The binder covered a loop-rich surface of a bacterial universal stress protein, where exposed aromatic and aliphatic side chains lie among polar and charged ones. Nothing was measured at the bench: every structure and outcome described here was computed.

Target sequence: MKILVPVDGSKYALKAAKEAAMLAKAFGASVIIVSVAPDIGSWELGYDVKGKMEKEAHKSVEEAKNFVKEQGIDDVKGIVLSGVPVAEGILKTAQDEKIDIIIMGSHGRTGLTRFMLGSVAQKVVTHATCSVLVVKSPLG

Starting binder, a 77-residue minibinder: SKDEEEAERFLRKGMKAAKRLLEARKSGKDPSKAKEEVEKYLRMGQEKVEAVLRGGEPSKKMSEFDAGISLLNVLLN

A model of the two together, with the target as the first chain:
Amino acid sequence: MKILVPVDGSKYALKAAKEAAMLAKAFGASVIIVSVAPDIGSWELGYDVKGKMEKEAHKSVEEAKNFVKEQGIDDVKGIVLSGVPVAEGILKTAQDEKIDIIIMGSHGRTGLTRFMLGSVAQKVVTHATCSVLVVKSPLG
Amino acid sequence: SKDEEEAERFLRKGMKAAKRLLEARKSGKDPSKAKEEVEKYLRMGQEKVEAVLRGGEPSKKMSEFDAGISLLNVLLN
């Protein structure tokens, strides 16, 4: 059994990683942590922000990987993608790694939409060919 | 749509404020005003992106909006 956990440094992604660790412990599953540094070409600022986006994606993966290891899951690896749309990167990773279940947060970094799915989660739920578990955010 | 146009407009204003934030940090100037403006326009832009989602029609710009929101959040840190 293989579990994919998309992360972006948010509290929602960390909660998804926590649920994934619990499930992996119960079923002896392996865990793959993925973060996607999106293409920001249309938002060019005249600074090298692409490198910063990539560094944040790596940081998010390492934090989640370390957390999952702290829960006693040794079979965990991280993947960082860049230059692709976030949902597409998640879906391609799930296909390439033959993922059985995607466990993801309902929202990204800000979570302003408390009662609806964020756009990435909506796209993943709609297009995934494997099971998707959406971990709901805490209220507030 | 109007919500799409407003989302893009607010995110563009957020990007202009983010440029000032980066310039203030680079030059050692007080970043507080620029940071507050980024937070304001990020919030306003996100609200319009959510309205696009509630409208139920797919937007070709949704990946672009998601990337812009992610960028502004990263730059605030």
């Amino acid at each position: 059994m293989k579990i994919l956990v998309p992360v972006d440094g948010s509290k929602y992604a960390l909660k998804a990683a926590k649920e994934a660790a619990m499930l992996a412990k119960a079923f002896g599953a392996s865990v793959i942590i993925v973060s996607v540094a999106p293409d920001i070409g249309s938002w060019e600022l005249g600074y090298d922000v692409k490198g910063k986006m990539e560094k944040e994606a790596h940081k998010s993966v390492e934090e989640a990987k370390n957390f999952v290891k702290e829960q006693g899951i040794d079979d965990v690896k991280g993947i960082v993608l860049s230059g692709v749309p976030v949902a597409e990167g998640i879906l391609k990773t799930a296909q390439d790694e033959k993922i059985d279940i995607i466990i993801m947060g309902s929202h990204g970094r800000t979570g302003l939409t408390r009662f609806m799915l964020g756009s990435v989660a909506q796209k993943v739920v709609t297009h995934a060919t494997c099971s998707v578990l959406v971990v709901k955010s805490p209220l507030g | 749509s109007k919500d799409e146009e407003e989302a893009e407009r607010f995110l563009r204003k957020g990007m202009k404020a983010a440029k000032r934030l980066l310039e203030a940090r680079k030059s050692g100037k007080d970043p507080s005003k620029a940071k507050e403006e980024v937070e304001k326009y990020l919030r306003m832009g996100q609200e319009k992106v959510e309205a696009v989602l509630r409208g139920g029609e797919p937007s070709k710009k949704m990946s672009e909006f998601d990337a812009g929101i992610s960028l502004l959040n990263v730059l605030l840190n």

The binder's first helix lay against the target loop bearing Trp43, Leu45 and Tyr47, and its second against the loop from Thr110 to Met116. The third reached from target Ser119 and Lys123, past Pro38, to the helix bearing Lys52 and Met53.

## Step 1: L11E and L53I

Given L11E and L53I, the model expected greatly diminished binding. In the starting design, binder Leu11 rested against target Trp43, and binder Leu53 against Met116 and Ser119. The variant could not be placed reliably, so its contacts were unknown. A carboxylate is a poor substitute for leucine against an indole ring, and β-branched isoleucine is less suited to a helix, but the two effects were not separated.

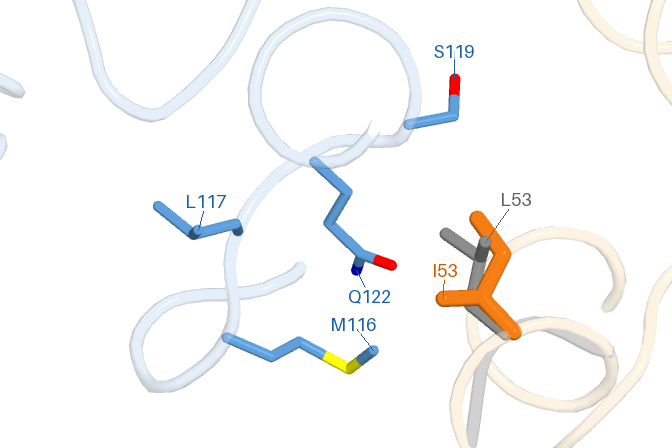
L53I near target Met116 and Ser119, overlaid on the earlier design's pose, with the old side chain gray, the new one orange and target residues blue. These views use one predicted model apiece and draw its polar contacts as dashes; the text counts only contacts that most of the models share.

## Step 2: F65E and A67N

With F65E and A67N introduced, binding was predicted to weaken sharply. Binder Phe65 had grazed target Trp43, while Ala67 sat against Pro38. No trustworthy complex emerged. Both mutations put polar groups in place of nonpolar ones, which may have carried a cost in lost hydration near these target rings.

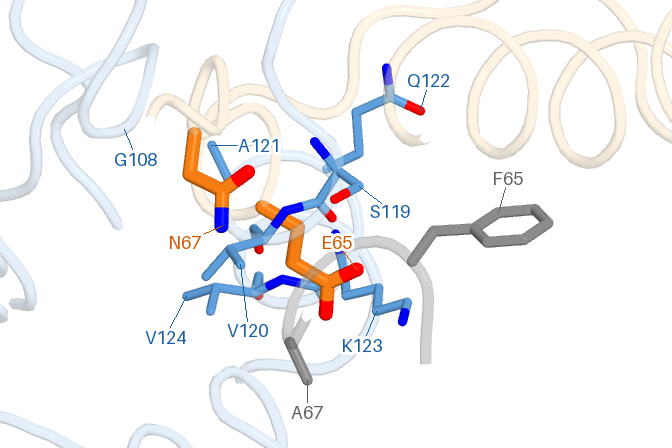
A67N and F65E overlaid on the earlier design's pose, with target residues including Ser119, Val120 and Lys123.

## Step 3: L11Q, E64R and V74E

The variant carrying L11Q, E64R and V74E was predicted to bind far more loosely, and its position was uncertain. Binder Leu11 and Glu64 had both contacted target Trp43, the latter also through a backbone hydrogen bond. Binder Val74 had lain against Lys52, Met53 and Glu56, where a glutamate might be repelled by Glu56. Both large losses involving position 11 had made it polar, although never in isolation.

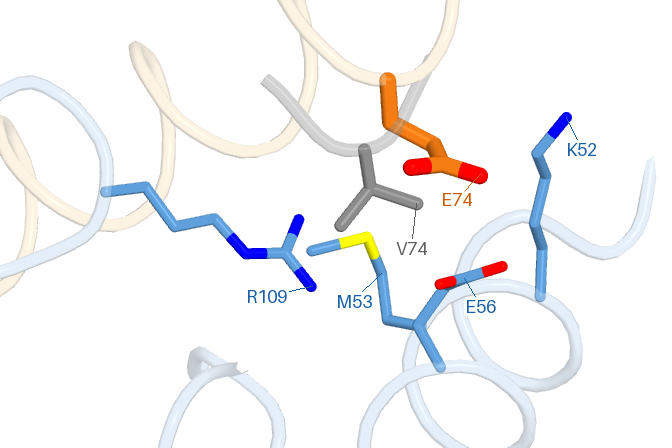
V74E with target Lys52, Met53, Glu56 and Arg109.

## Step 4: L53S and N73S

As a result of L53S and N73S, predicted affinity was neither gained nor lost. Binder Ser53 gave up the leucine's packing against target Met116 and only skimmed Ser119 and Gln122, while Ser73 met Arg109 as the asparagine had. Binder Leu42 picked up Thr110, and Glu50 lost Leu112. A large side chain at position 53 thus seemed dispensable, pointing tentatively to L11E in step 1. The starting design remained the current lead.

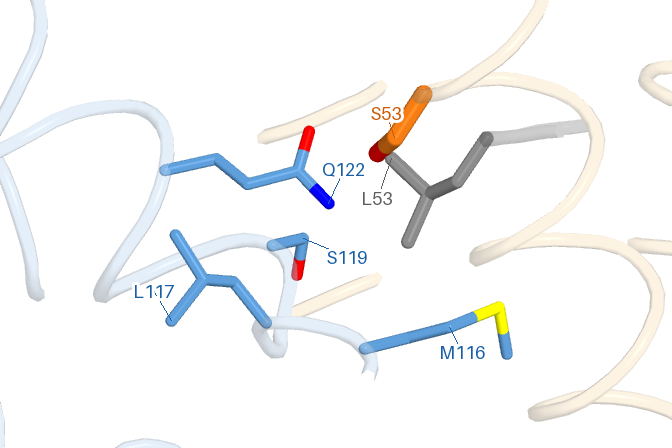
L53S with target Met116, Leu117, Ser119 and Gln122.

## Step 5: R54K

Given R54K, the model expected essentially unaltered binding, and the mutation was not kept. Binder Lys54 lay against target Met116 just as the arginine had. The contact probably relied on the aliphatic stem common to both residues.

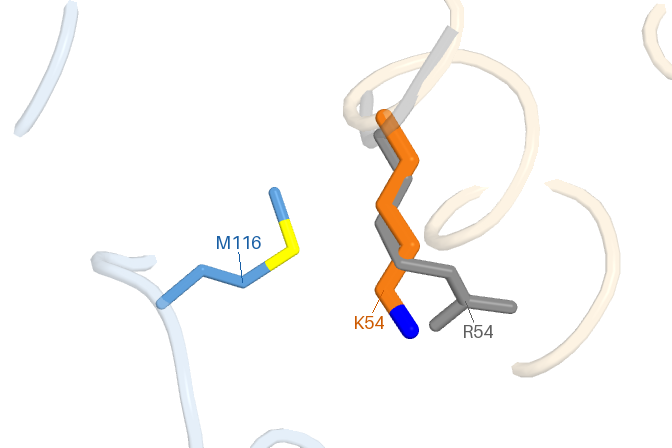
R54K beside target Met116.

## Step 6: L75V

When L75V was introduced, binding was predicted to weaken. Binder Leu75 had leaned on target Lys52, and the variant had no dependable docked arrangement. Valine is shorter and less favorable in a helix, so it may have failed to reach the lysine or unsettled the end of the third helix.

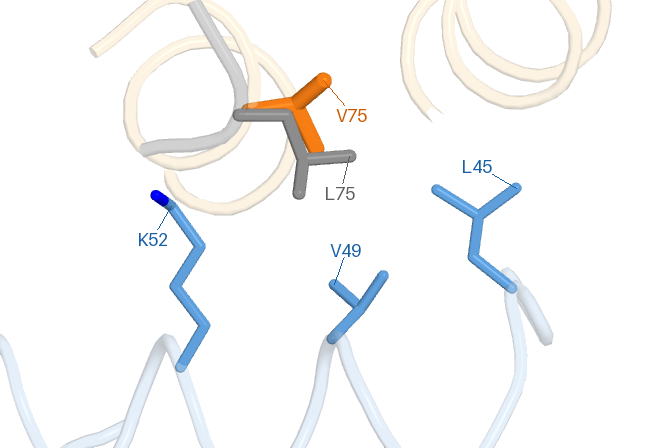
L75V with target Leu45, Val49 and Lys52.

## Step 7: S63F, A67I and L71Y

With S63F, A67I and L71Y, the binder was modelled as holding the target more loosely. Binder Ser63 had hydrogen-bonded to target Lys123, Ala67 had met Pro38, and Leu71 had nestled among Ile40, Val49 and Met53. The new complex was too uncertain to interpret. Phenylalanine cannot make the serine's hydrogen bond, and all three replacements were bulkier, so crowding was also plausible.

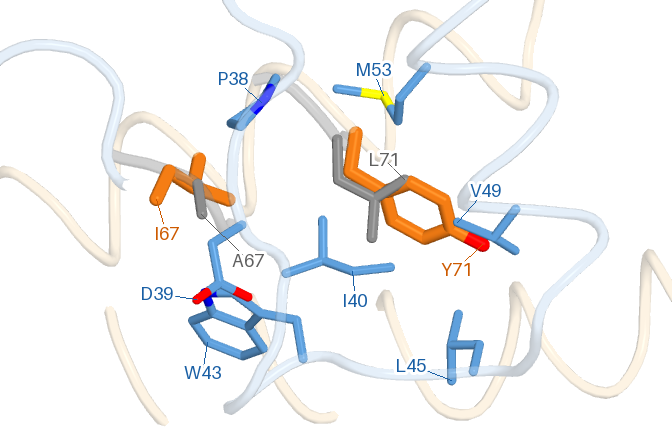
L71Y and A67I with target residues including Pro38, Ile40, Val49 and Met53.

## Step 8: E23M

Following E23M, computed affinity was about the same, and the current lead stood. Binder residue 23 only brushed target Tyr47, whether as glutamate or methionine. Added hydrophobicity apparently offered little without closer contact with the ring.

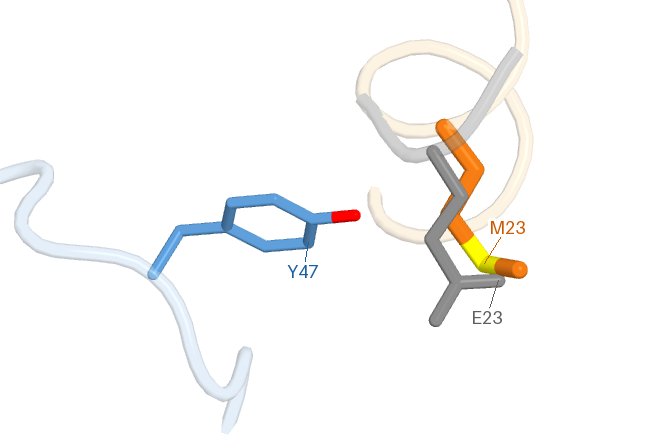
E23M beside target Tyr47.

## Step 9: E64D and L75Y

Given E64D and L75Y, the model expected diminished binding and could not settle on a placement. Binder Glu64 had lain along target Ser42 and Trp43; aspartate keeps its charge but has less reach. Tyrosine may have been too bulky for the place Leu75 held against target Lys52. Either mutation could have been responsible.

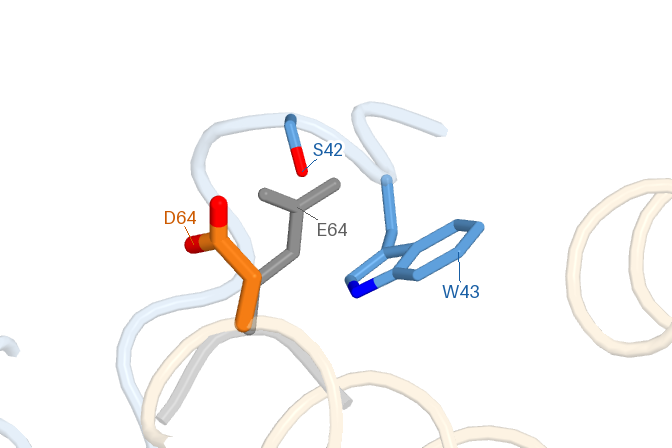
E64D with target Ser42 and Trp43.

## Step 10: R12D and Q46P

Once R12D and Q46P were introduced, binding was predicted to weaken greatly, with no credible complex. Binder Arg12 had contacted target Trp43 and hydrogen-bonded to the Ser42 backbone. Binder Gln46 had hydrogen-bonded to Thr110 and touched Leu112. Proline cannot make that bond and tends to break helices, making it a likely culprit, though the charge reversal may have contributed.

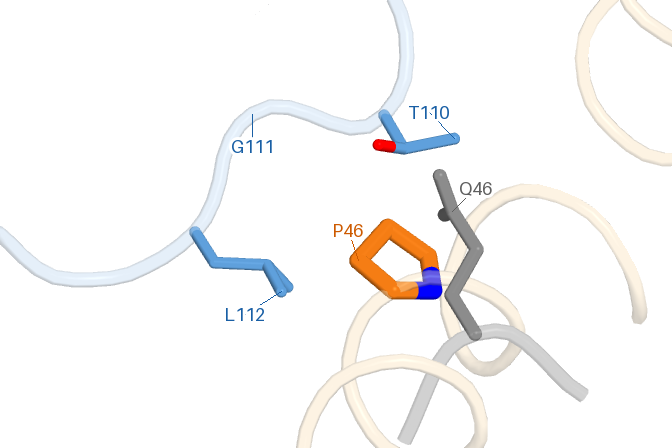
Q46P with target Thr110, Gly111 and Leu112.

## Step 11: R12S and E50D

The R12S and E50D variant was predicted to bind about as tightly as the current lead and was not adopted. Binder Ser12 lost the hydrogen bond to target Ser42 and scarcely reached Trp43. Binder Asp50 gave up the glutamate's contacts with Leu112 and Thr113, including the hydrogen bonding, and lay against Met116 instead. Neither original side chain appeared essential, which strengthened the suspicion of proline in step 10.

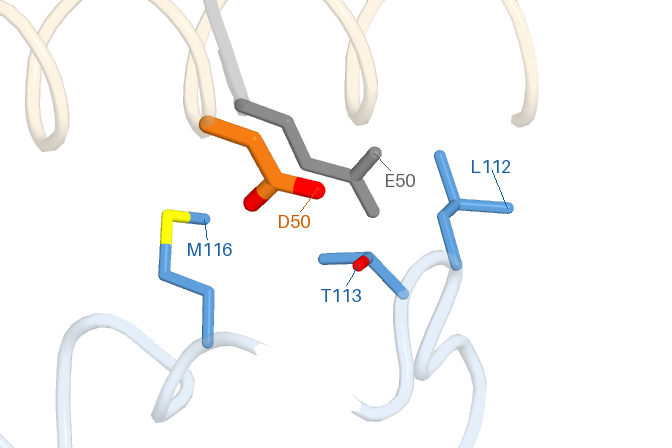
E50D with target Leu112, Thr113 and Met116.

## Step 12: K19R and N73S

As a result of K19R and N73S, predicted affinity was gained, and this variant became the current lead. Binder Lys19 had been at the fringe of target Leu45 and Tyr47, whereas the longer arginine lay against Leu45 and hydrogen-bonded to the Glu44 backbone. Ser73 kept contact with target Arg109, and binder Glu50 lost a hydrogen bond to Thr113. The new contacts suggested a role for Arg19, but it was not tested alone.

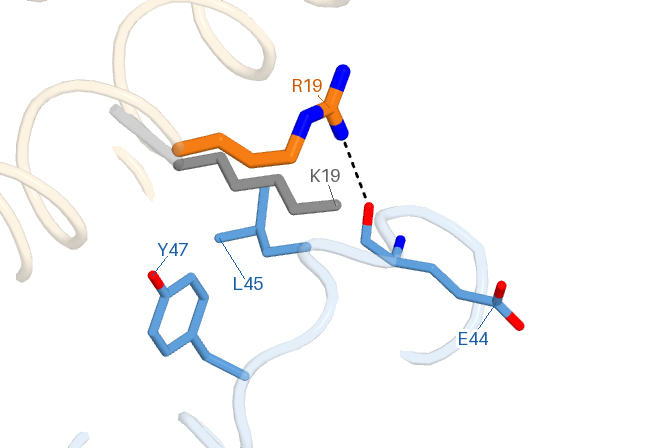
K19R with target Glu44, Leu45 and Tyr47.

## Step 13: E23D and S70M

Given E23D and S70M, the model expected improved binding, and both were carried forward. Binder Glu23 by now rested against target Tyr47; aspartate kept that contact and added hydrogen bonding through both side chain and backbone. Binder Ser70 had hardly reached target Pro38 and Met53, but methionine settled against both, plausibly filling a nonpolar gap. Elsewhere, binder Gln46 hydrogen-bonded to the Thr110 backbone and Ser63 met Pro85.

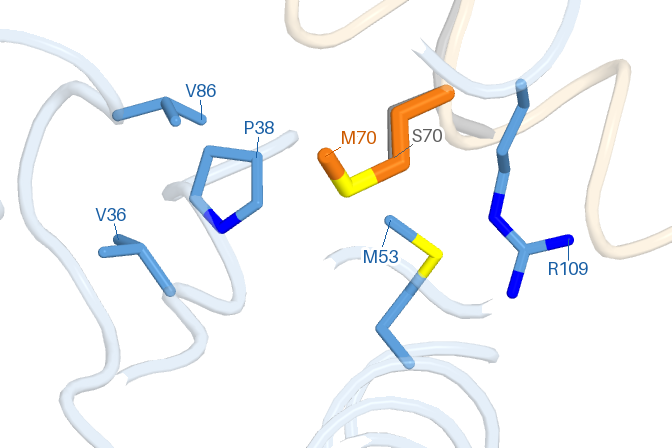
S70M with target residues including Val36, Pro38 and Met53.

## Step 14: I69L

With I69L introduced, binding was predicted to improve, giving a new current lead. Binder residue 69 only grazed target Thr110 before and after, so its own contacts did not explain the gain. Hydrogen bonds appeared from binder Glu50 to the Leu112 backbone and from Ser73 to Arg109. Leucine, the better helix former, may have helped seat the third helix.

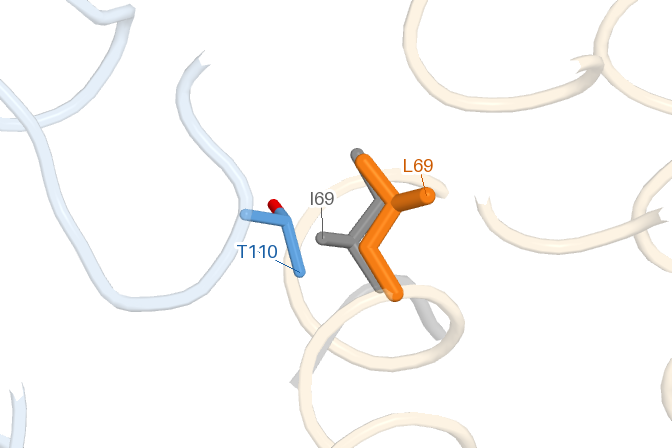
I69L beside target Thr110.

## Step 15: E50D, G68V and N77D

The variant with E50D, G68V and N77D was predicted to bind more tightly and became the current lead. Binder Val68 put a nonpolar side chain against target Trp43, which glycine had scarcely approached. Asp77 turned a marginal contact with target Arg109 into a salt bridge, despite the like charge of nearby Glu56. Asp50 hydrogen-bonded to Thr113 and met Met116, but lost the glutamate's bonds to the loop backbone.

Binder Glu8 also reached Trp43, and Leu22 gained contact with Leu45 and a backbone hydrogen bond to Tyr47, while Glu64 lost its backbone bond to Trp43. The gain could not be assigned to one mutation.

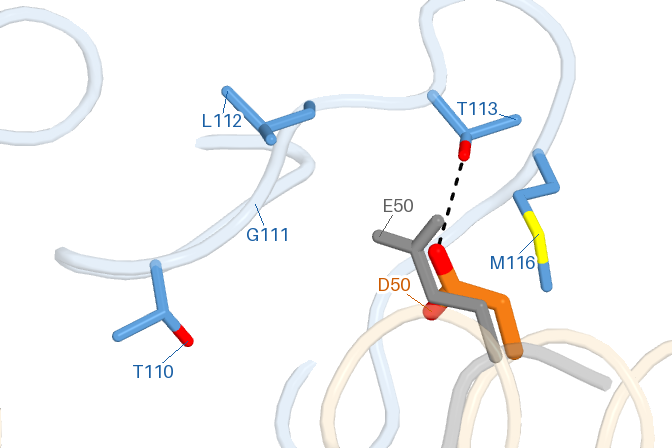
E50D with target residues including Leu112, Thr113 and Met116.

## Step 16: R19D and D50E

As a result of R19D and D50E, predicted affinity fell, and neither was kept. Binder Asp19 retained the arginine's contact with target Leu45 and hydrogen-bonded to the Gly46 backbone, while Glu50 regained backbone bonds to Leu112 and Thr113. However, binder Leu22 and Asp23 lost their backbone bonds to Tyr47, and Leu53 lost contact with Gly118. These losses may have outweighed the gains, and an acid near target Glu44 may also have been unfavorable.

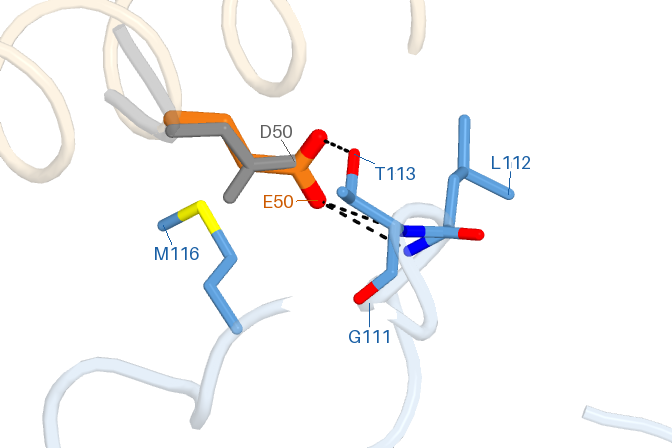
D50E with target Gly111, Leu112, Thr113 and Met116.

## Step 17: V68A and L75V

Given V68A and L75V, the model expected diminished binding, and the current lead was retained. Binder Ala68 still touched target Trp43, but Val75 only skimmed Leu45, Val49 and Lys52, losing the leucine's firm contact with the lysine. Binder Glu8 lost Trp43, and Leu22 lost Leu45 and its bond to Tyr47, although Glu64 regained its backbone bond to Trp43 and Leu71 met Leu45. L75V alone had been unfavorable in step 6, so the effect of V68A remained unresolved.

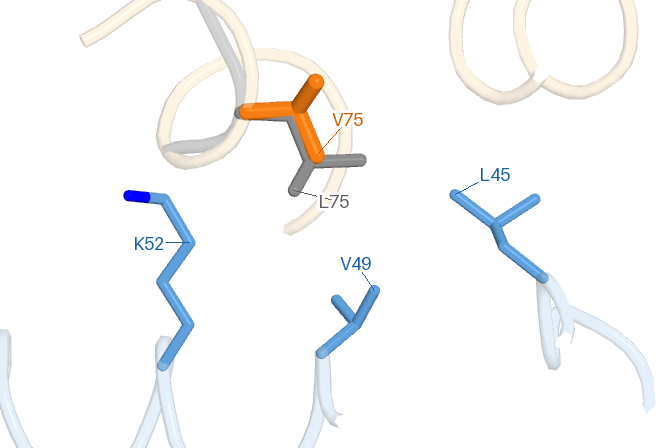
L75V with target Leu45, Val49 and Lys52.

## The final design and the target's preferences

The best design was that of step 15, carrying K19R, E23D, E50D, G68V, I69L, S70M, N73S and N77D. Its interface was modelled with confidence, and it was predicted to bind far better than the starting design.

Final sequence: SKDEEEAERFLRKGMKAARRLLDARKSGKDPSKAKEEVEKYLRMGQEKVDAVLRGGEPSKKMSEFDAVLMLLSVLLD

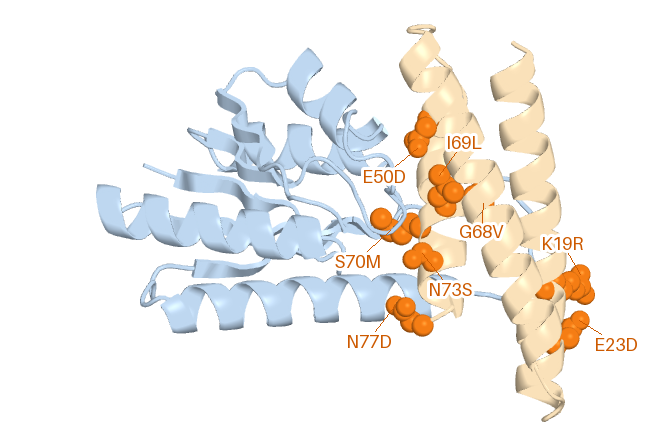
The final complex, with the target pale blue, the binder pale orange and side chains that differ from the start shown as orange spheres.

The predictions favored nonpolar cover for target Trp43, supplied by binder Leu11, Met15, Phe65 and Val68. Along the third helix, they favored a small Ala67 against target Pro38, Met70 spanning Pro38 and Met53, Leu71 and Val74 against the Met53 helix, and Leu75 against Lys52. Leucine was preferred to isoleucine at binder position 69, apparently for indirect reasons.

Around this core, the favored designs placed binder Arg19 against target Leu45, Asp23 at Tyr47, and Ser73 and Asp77 at Arg109. They retained hydrogen bonds from binder Gln46 to Thr110, Ser63 to Lys123 and Asp66 to Ser119. Binder positions 12, 50, 53 and 54 tolerated some substitution.

The predictions argued most directly against shortening Leu75 to valine. With less certainty, because the mutations came in combination, they disfavored polar residues at binder positions 11, 65, 67 and 74, extra bulk at 63, 67, 71 and 75, replacement of Glu64, an acid at 19 and proline within the second helix.